# Editing a minibinder against a DinB family protein

The site on this DinB family protein from a Chloroflexota bacterium posed a mixed chemical problem. One helix presented a run of greasy side chains, while the surface nearby mingled aromatic rings with arginines, histidines and glutamates. A binder had to cover the nonpolar parts without stranding the polar ones away from water.

Target sequence: MGLKRKITEFVAGLFLERPTQDKSYAELAQQLEEAGQSIEARLSERKYTEFNHRVLTHIIGIECWGQSRLRVFLGDPFVQDEYNGYRPARDVPWDELVGQFASTRSETISLARGLNSASVAPDKTVLHNQLGSLSARAWLRYLQTHASREIMQVR

Starting binder: SLEALNIDIDEIDEPGSPAGQLASAFMAMFSGEPADDDDDDDDDDEEYRRSRLTEAQQDELYEQMLQLMKNQ

Computed backbone of the complex, before any changes:
Amino acid sequence: MGLKRKITEFVAGLFLERPTQDKSYAELAQQLEEAGQSIEARLSERKYTEFNHRVLTHIIGIECWGQSRLRVFLGDPFVQDEYNGYRPARDVPWDELVGQFASTRSETISLARGLNSASVAPDKTVLHNQLGSLSARAWLRYLQTHASREIMQVR
Amino acid sequence: SLEALNIDIDEIDEPGSPAGQLASAFMAMFSGEPADDDDDDDDDDEEYRRSRLTEAQQDELYEQMLQLMKNQ
Repeated sequence: MGLKRKITEFVAGLFLERPTQDKSYAELAQQLEEAGQSIEARLSERKYTEFNHRVLTHIIGIECWGQSRLRVFLGDPFVQDEYNGYRPARDVPWDELVGQFASTRSETISLARGLNSASVAPDKTVLHNQLGSLSARAWLRYLQTHASREIMQVR
Repeated sequence: SLEALNIDIDEIDEPGSPAGQLASAFMAMFSGEPADDDDDDDDDDEEYRRSRLTEAQQDELYEQMLQLMKNQ
């Protein structure tokens, strides 16, 4: 394992695994809901630009890809893919795309509650293409924090 | 980067803190594999590409993360 990969996996542990060690799936679902409401509020105050559209399709693509990885914890087979295949098309209108974010986040929250109901073991992990194997709680934090930080690019 | 050695992990969710700033760069760098290169005929594509970390910024981020790892 190369040095950069070791550093990345260690820091992912600090930023994603450690902050979730004392949190339930239900608590993480609530955090996703609150973060999603904040993102929707920002989107409602911003207009279409091609740049804003590109940022939002990236956010949605990552979250939909992450949903496929969350489903692996619930019994789906793992598929080695990446977020590009989940990105909404360039011709989706801005108002429709804003609605797609809301429905995408609603599905993520539903999956987090499903992880809670299934009592998915805290030591089970699923591969992230760049960050290594992450717990389900770290995946939920990744999706929340990715979207919350990326949305700041929307102007 | 050496000035950021006082990283308090408990502050990673504070955007103005040194930990929060490092976490933001980390999330920007690891926001999925590079997307579809056929988007390069988009008028805003250059602006979007410039919003991503340059190779020099990535190298600096790795150095900061290495220092963080050594301090744990």

All structures and outcomes here came from computer modelling, with no experimental check.

In the 72-residue starting binder, helices 1 and 3 covered the target's nonpolar stretch from Ile7 to Phe15, and helix 2 lay against the target's Phe51. Each mutant carried two binder edits and was compared with the parent sequence, meaning the best design up to that point.

## Phe30 to Gln and Ser51 to Val

Changing Phe30 to Gln and Ser51 to Val was predicted to be severely damaging. The loop residue Phe30 had rested against the target's Thr8, Gln130 and Leu131, with a backbone hydrogen bond to Tyr142. Gln kept only the Leu131 contact, and Val51 in helix 2 lost touch with the target's Phe51. Trading a broad ring for a polar amide plausibly cost packing, though either edit could have contributed.

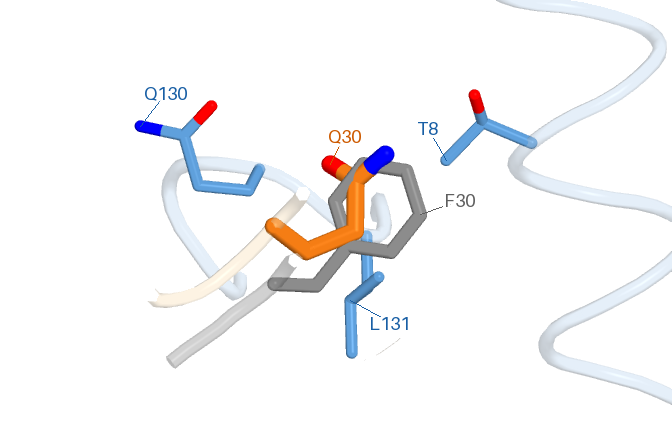
Binder Phe30 to Gln beside target Thr8, Gln130 and Leu131, with the old side chain gray, the new one orange and target residues blue. Here and below, any dashes link polar atoms that lie close in one sampled model; a bond that most other predictions lack is treated as absent in the text.

## Tyr48 to Trp and Gln72 to Leu

Tyr48 to Trp with Gln72 to Leu was predicted to be tolerated, with no clear gain. The larger ring in helix 2 still met the target's Arg54 and Val55, but exchanged Phe51 for His58. At the binder's end, Leu72 kept the target's Phe10 and lost Leu14. Backbone hydrogen bonds to the target's Arg149 also disappeared, so gains and losses may have cancelled. The parent sequence stayed.

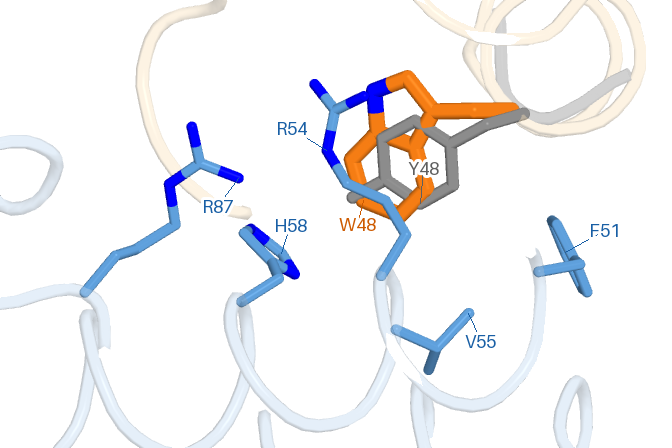
Binder Tyr48 to Trp among target Phe51, Arg54, Val55, His58 and Arg87.

## Ile12 to Ala and Ser51 to Tyr

The calculation disfavored Ile12 to Ala combined with Ser51 to Tyr. The shortened loop residue still touched the target's Phe15, but its backbone no longer bonded to Arg149. Tyr51 left the target's Phe51 for Glu150 and Gln153, hydrogen bonding to the glutamate. That new bond evidently did not make up for the other changes.

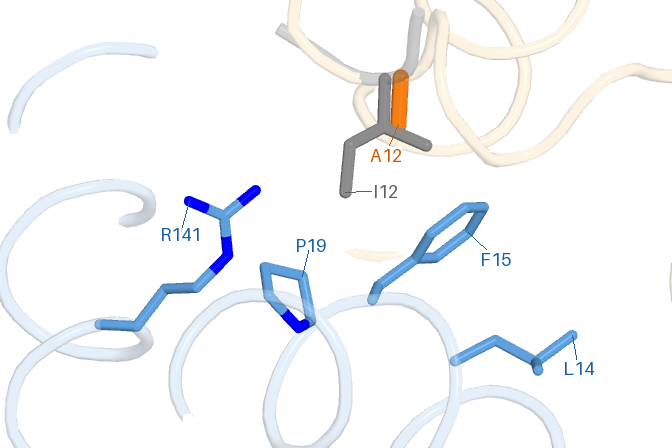
Binder Ile12 to Ala near target Leu14, Phe15, Pro19 and Arg141.

## Phe30 to Met and Tyr48 to Leu

Phe30 to Met plus Tyr48 to Leu was strongly disfavored by the calculation. Met30 retained the target's Gln130 and Leu131 but lost Thr8 and the backbone bond to Tyr142, while Leu48 reached only the target's Phe51. The binder also shifted on the target. Both replacements were hydrophobic, which suggested that a ring's shape mattered at one or both positions.

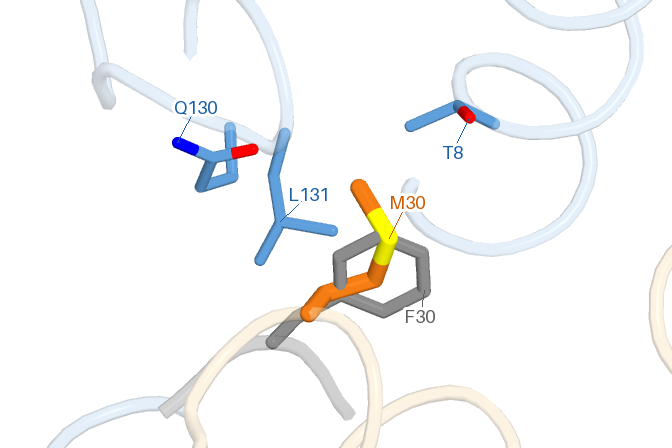
Binder Phe30 to Met beside target Thr8, Gln130 and Leu131.

## Gly32 to Tyr and Ala35 to Ser

The loop edits Gly32 to Tyr and Ala35 to Ser were predicted to be damaging. Gly32 had made a backbone hydrogen bond to the target's Gln130, whereas Tyr merely grazed the target's Tyr83. Ser35 lost the alanine's faint contact with the target's Asn84. Glycine may have permitted a backbone shape that suited the lost bond.

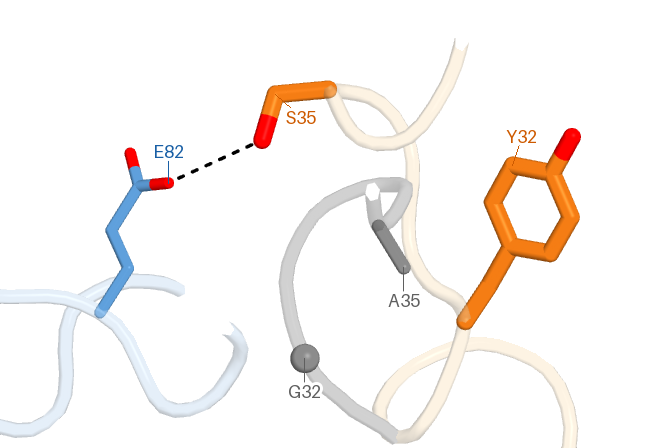
Binder Gly32 to Tyr and Ala35 to Ser near target Glu82, with the old binder laid onto the new pose.

## Gly20 to Gln and Met27 to Arg

For Gly20 to Gln with Met27 to Arg, both in helix 1, the calculation was heavily unfavorable. The mutant could not be placed reliably on the target. Previously, Gly20 had bonded through its backbone to the target's Arg149, and Met27 had nestled against Tyr142, His146 and Arg149. Putting a positive charge beside that arginine was a plausible cause.

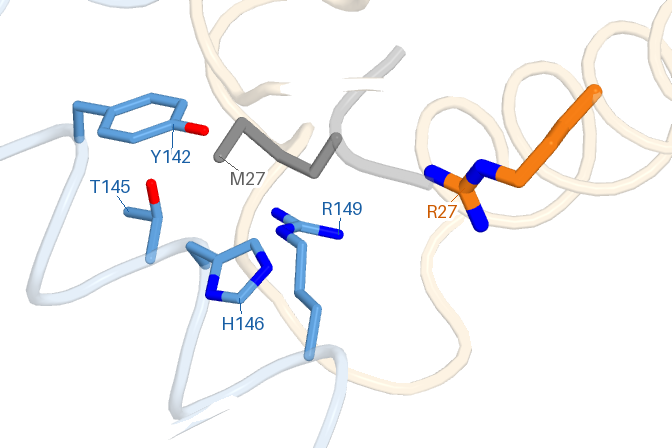
Binder Met27 to Arg near target Tyr142, Thr145, His146 and Arg149, with the mutant laid onto the earlier design's pose.

## Asp13 to Tyr and Phe26 to Tyr

Replacing both Asp13 and Phe26 with Tyr was predicted to be very damaging, and left the binder's placement uncertain. The loop residue Asp13 had formed a salt bridge with the target's Arg141. Phe26 in helix 1 had sat among the target's Val11, Ala12, Phe15 and Leu131. Losing the charge pair, pushing a hydroxyl into that greasy patch, or both could have been responsible.

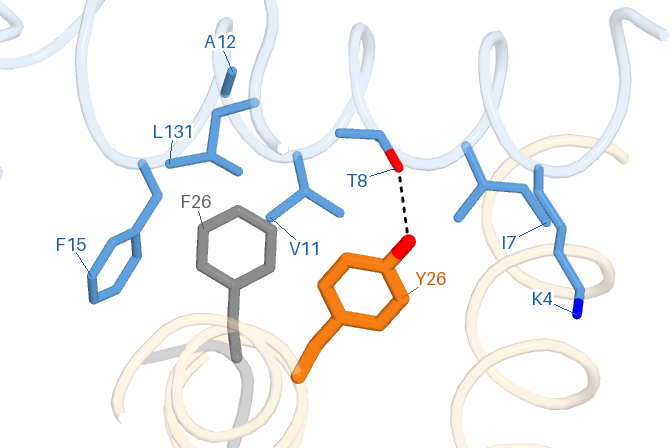
Binder Phe26 to Tyr with target Lys4, Ile7, Thr8, Val11, Ala12, Phe15 and Leu131.

## Glu47 to Tyr and Leu66 to Ile

Glu47 to Tyr and Leu66 to Ile came out about neutral in the calculation. Tyr47 spread from the target's Phe51 to Arg54, Val55 and His58, hydrogen bonding to His58 and Glu150. However, the binder's Tyr48 lost Phe51 and Val55, so one ring seemed largely to take over from another. Ile66 preserved the contact with the target's Ile7. Neither edit was kept.

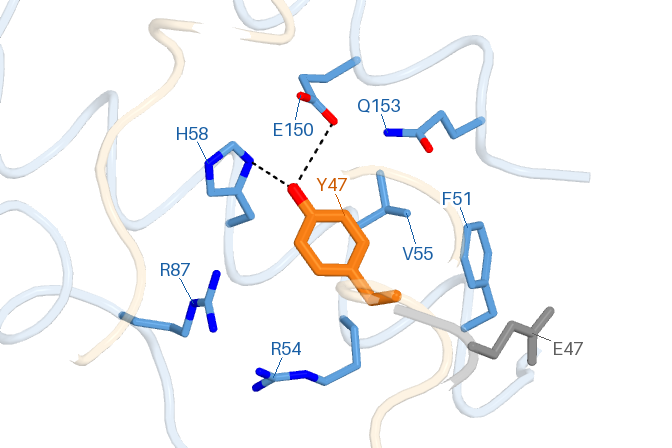
Binder Glu47 to Tyr near target Phe51, Arg54, Val55, His58 and Glu150, with the old binder laid onto the new pose.

## Ala23 to Phe and Asp59 to Glu

Ala23 to Phe together with Asp59 to Glu was favored by the calculation. In helix 1, Ala23 had touched only the target's Phe15, while the ring also reached Leu16, Arg141 and Thr145, apparently filling spare room. In helix 3, the longer Glu59 turned a glancing contact with the target's Lys4 into a salt bridge. The credit could not be divided, and both edits entered the parent sequence.

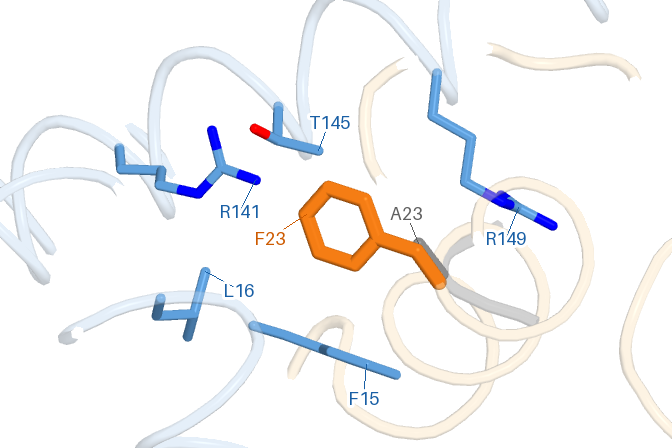
Binder Ala23 to Phe among target Phe15, Leu16, Arg141, Thr145 and Arg149.

## Tyr62 to Asp and Gln72 to Leu

Against this new parent sequence, Tyr62 to Asp with Gln72 to Leu was disfavored by the calculation. Tyr62 in helix 3 had lain along the target's Lys4. Asp formed a salt bridge there, but the binder's Glu59 lost its own, and Met65 came away from the target's Ile7. Leu72 kept the target's Phe10 and Leu14. The mutant seemed to sacrifice packing merely to relocate a charge pair.

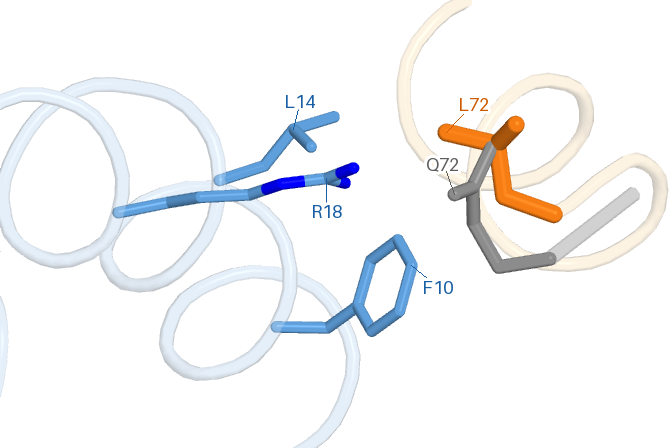
Binder Gln72 to Leu beside target Phe10, Leu14 and Arg18.

## Ile12 to Ala and Tyr48 to Trp

Pairing Ile12 to Ala with Tyr48 to Trp was predicted to be advantageous. Ala12 kept the target's Phe15 and made a backbone hydrogen bond to Arg149 that Ile12 lacked in this parent sequence. Trp48 again covered the target's Arg54, Val55 and His58. Each edit had appeared earlier without an overall gain, so the result probably depended on the accompanying residues. Both were carried forward.

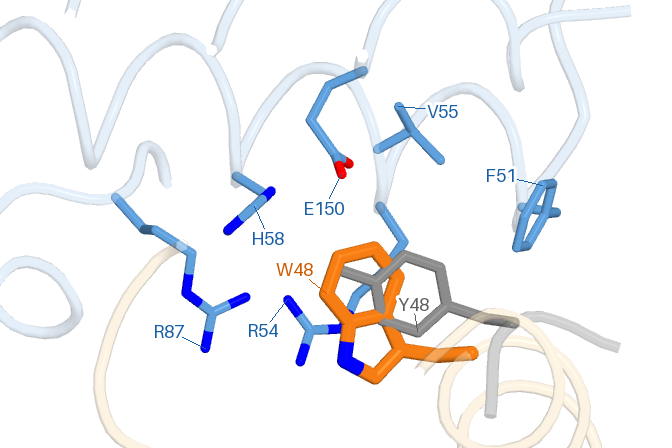
Binder Tyr48 to Trp among target Phe51, Arg54, Val55, His58, Arg87 and Glu150.

## Ser24 to Asp and Glu55 to Ser

Ser24 to Asp and Glu55 to Ser were predicted to be tolerated, finishing level with the parent sequence. In helix 1, a salt bridge to the target's Arg149 replaced the serine's hydrogen bond and packing, perhaps an even trade. Binder position 55 made no lasting contact with either side chain. The edits were not retained.

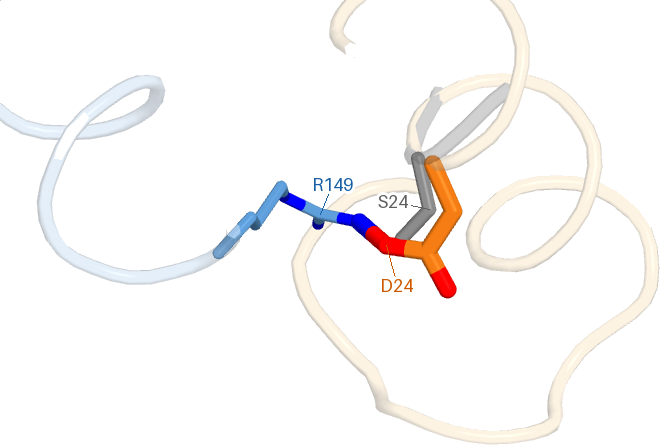
Binder Ser24 to Asp beside target Arg149.

## Glu47 to Leu and Met69 to Lys

The calculation weighed heavily against Glu47 to Leu with Met69 to Lys, and gave no dependable arrangement of the complex. Glu47 had touched the target's Phe51, and Met69 in helix 3 had covered the target's Ile7 and Phe10. A charged amine on that nonpolar patch was the more obvious suspect.

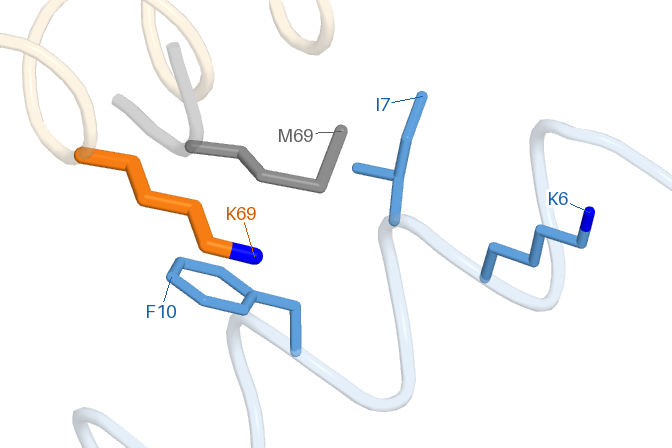
Binder Met69 to Lys near target Lys6, Ile7 and Phe10, with the mutant laid onto the earlier design's pose.

## Phe30 to Gly and Asp45 to Ala

Phe30 to Gly plus Asp45 to Ala was predicted to be damaging. Gly30 only brushed the target's His128, Gln130, Leu131 and Tyr142, and the binder's Phe26 lost the target's Phe15. Position 45 skimmed the target's Arg54 both before and after, so the missing ring was the likelier cause. The contacts did not explain why the setback was milder than in the Gln30 and Met30 mutants.

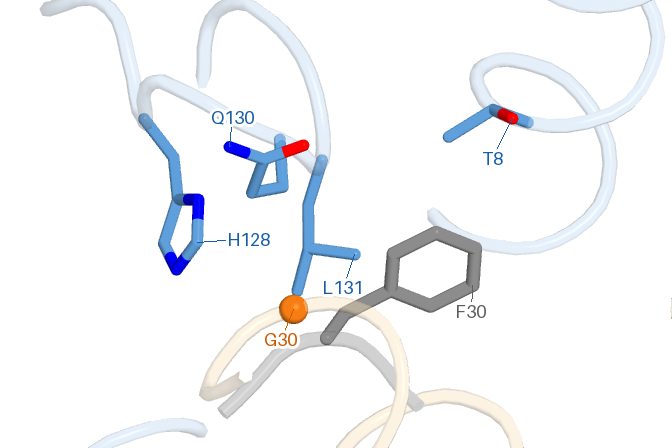
Binder Phe30 to Gly beside target Thr8, His128, Gln130 and Leu131.

## Arg52 to Tyr and Met65 to Lys

Arg52 to Tyr with Met65 to Lys was sharply disfavored by the calculation, which could not settle on a position for the binder. The loop residue Arg52 had paired with the target's Glu150, and Met65 in helix 3 had rested on the target's Ile7 and Val11. Removing a matched charge and adding an unmatched one could each have hurt.

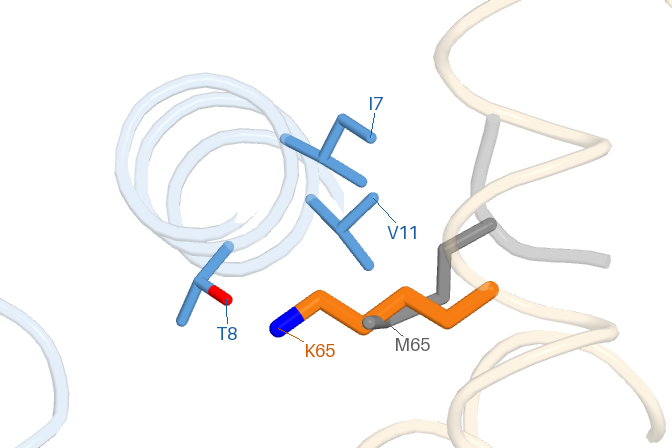
Binder Met65 to Lys near target Ile7, Thr8 and Val11, with the mutant laid onto the earlier design's pose.

## Gly20 to Asp and Met69 to Lys

Combining Gly20 to Asp and Met69 to Lys was predicted to do major damage. Asp20 kept the backbone bond to the target's Arg149 and added a salt bridge, while Lys69 still lay on the target's Ile7 and Phe10. The binder's Phe30 lost its bond to the target's Tyr142. These contacts hardly explained so large a drop. Shielding the lysine's charge from water may have been costly, as may losing the glycine.

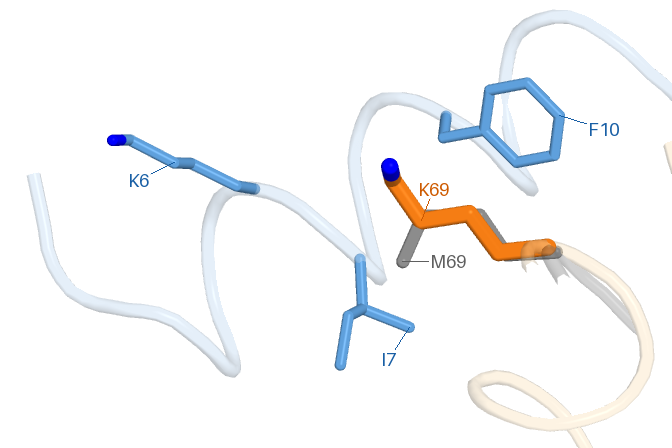
Binder Met69 to Lys beside target Lys6, Ile7 and Phe10.

## Asp13 to Phe and Met65 to Ile

Asp13 to Phe with Met65 to Ile was strongly disfavored by the calculation. Phe13 leaned on the target's Arg141 and Thr145 but gave up the salt bridge. Ile65 kept the target's Ile7 and Val11 and added Phe10. Elsewhere, the binder's Gly20 lost its bond to the target's Arg149, and Phe23 lost the target's Leu16. Extra nonpolar contact seemed a poor substitute for the charge pair, though branched isoleucine might also have fitted less well than flexible methionine.

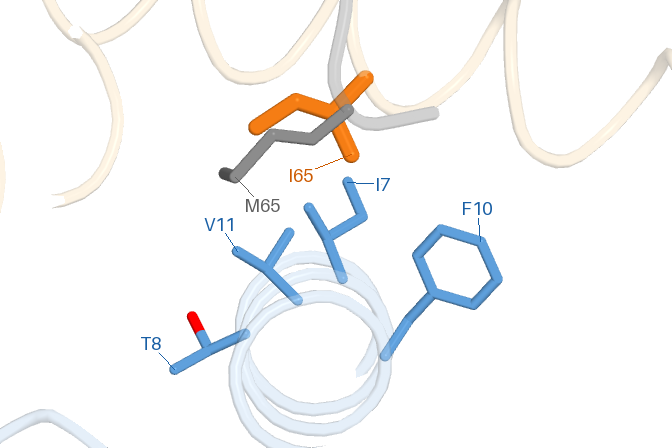
Binder Met65 to Ile beside target Ile7, Thr8, Phe10 and Val11.

## What the predictions favored at this site

The best design overall carried Ile12 to Ala, Ala23 to Phe, Tyr48 to Trp and Asp59 to Glu. It was favored over the start, and its interface was modelled with confidence.

Final binder: SLEALNIDIDEADEPGSPAGQLFSAFMAMFSGEPADDDDDDDDDDEEWRRSRLTEAQQEELYEQMLQLMKNQ

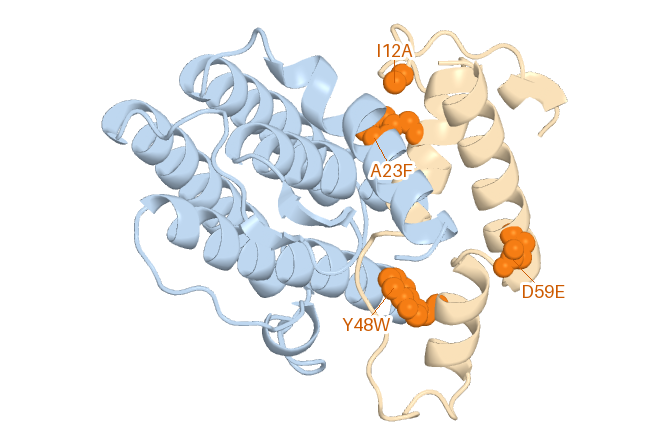
The final complex, with the target pale blue, the binder pale orange and side chains that differ from the start as orange spheres.

Because edits came in pairs, preferences at single positions remained inferences. The predictions favored a hydrophobic center, with binder Phe23, Phe26 and Phe30 covering the target's Val11, Phe15, Leu16 and Leu131, and binder Met27 against the target's Tyr142 and His146. They also favored binder Met65 and Met69 over the target's Ile7, Phe10 and Val11, and a large aromatic at binder position 48 against the target's Arg54 and Val55.

Around this center, the favored design matched charges: binder Asp13 with target Arg141, binder Arg52 with target Glu150, and binder Glu59 with target Lys4. Small binder residues made backbone bonds, Ala12 and Gly20 to the target's Arg149 and Gly32 to its Gln130.

The predictions argued against replacing the binder's Phe30, Asp13 or those glycines, and against positive charges at binder positions 27, 65 and 69. They also gave little reason to add a salt bridge or hydrogen bond at the expense of existing packing.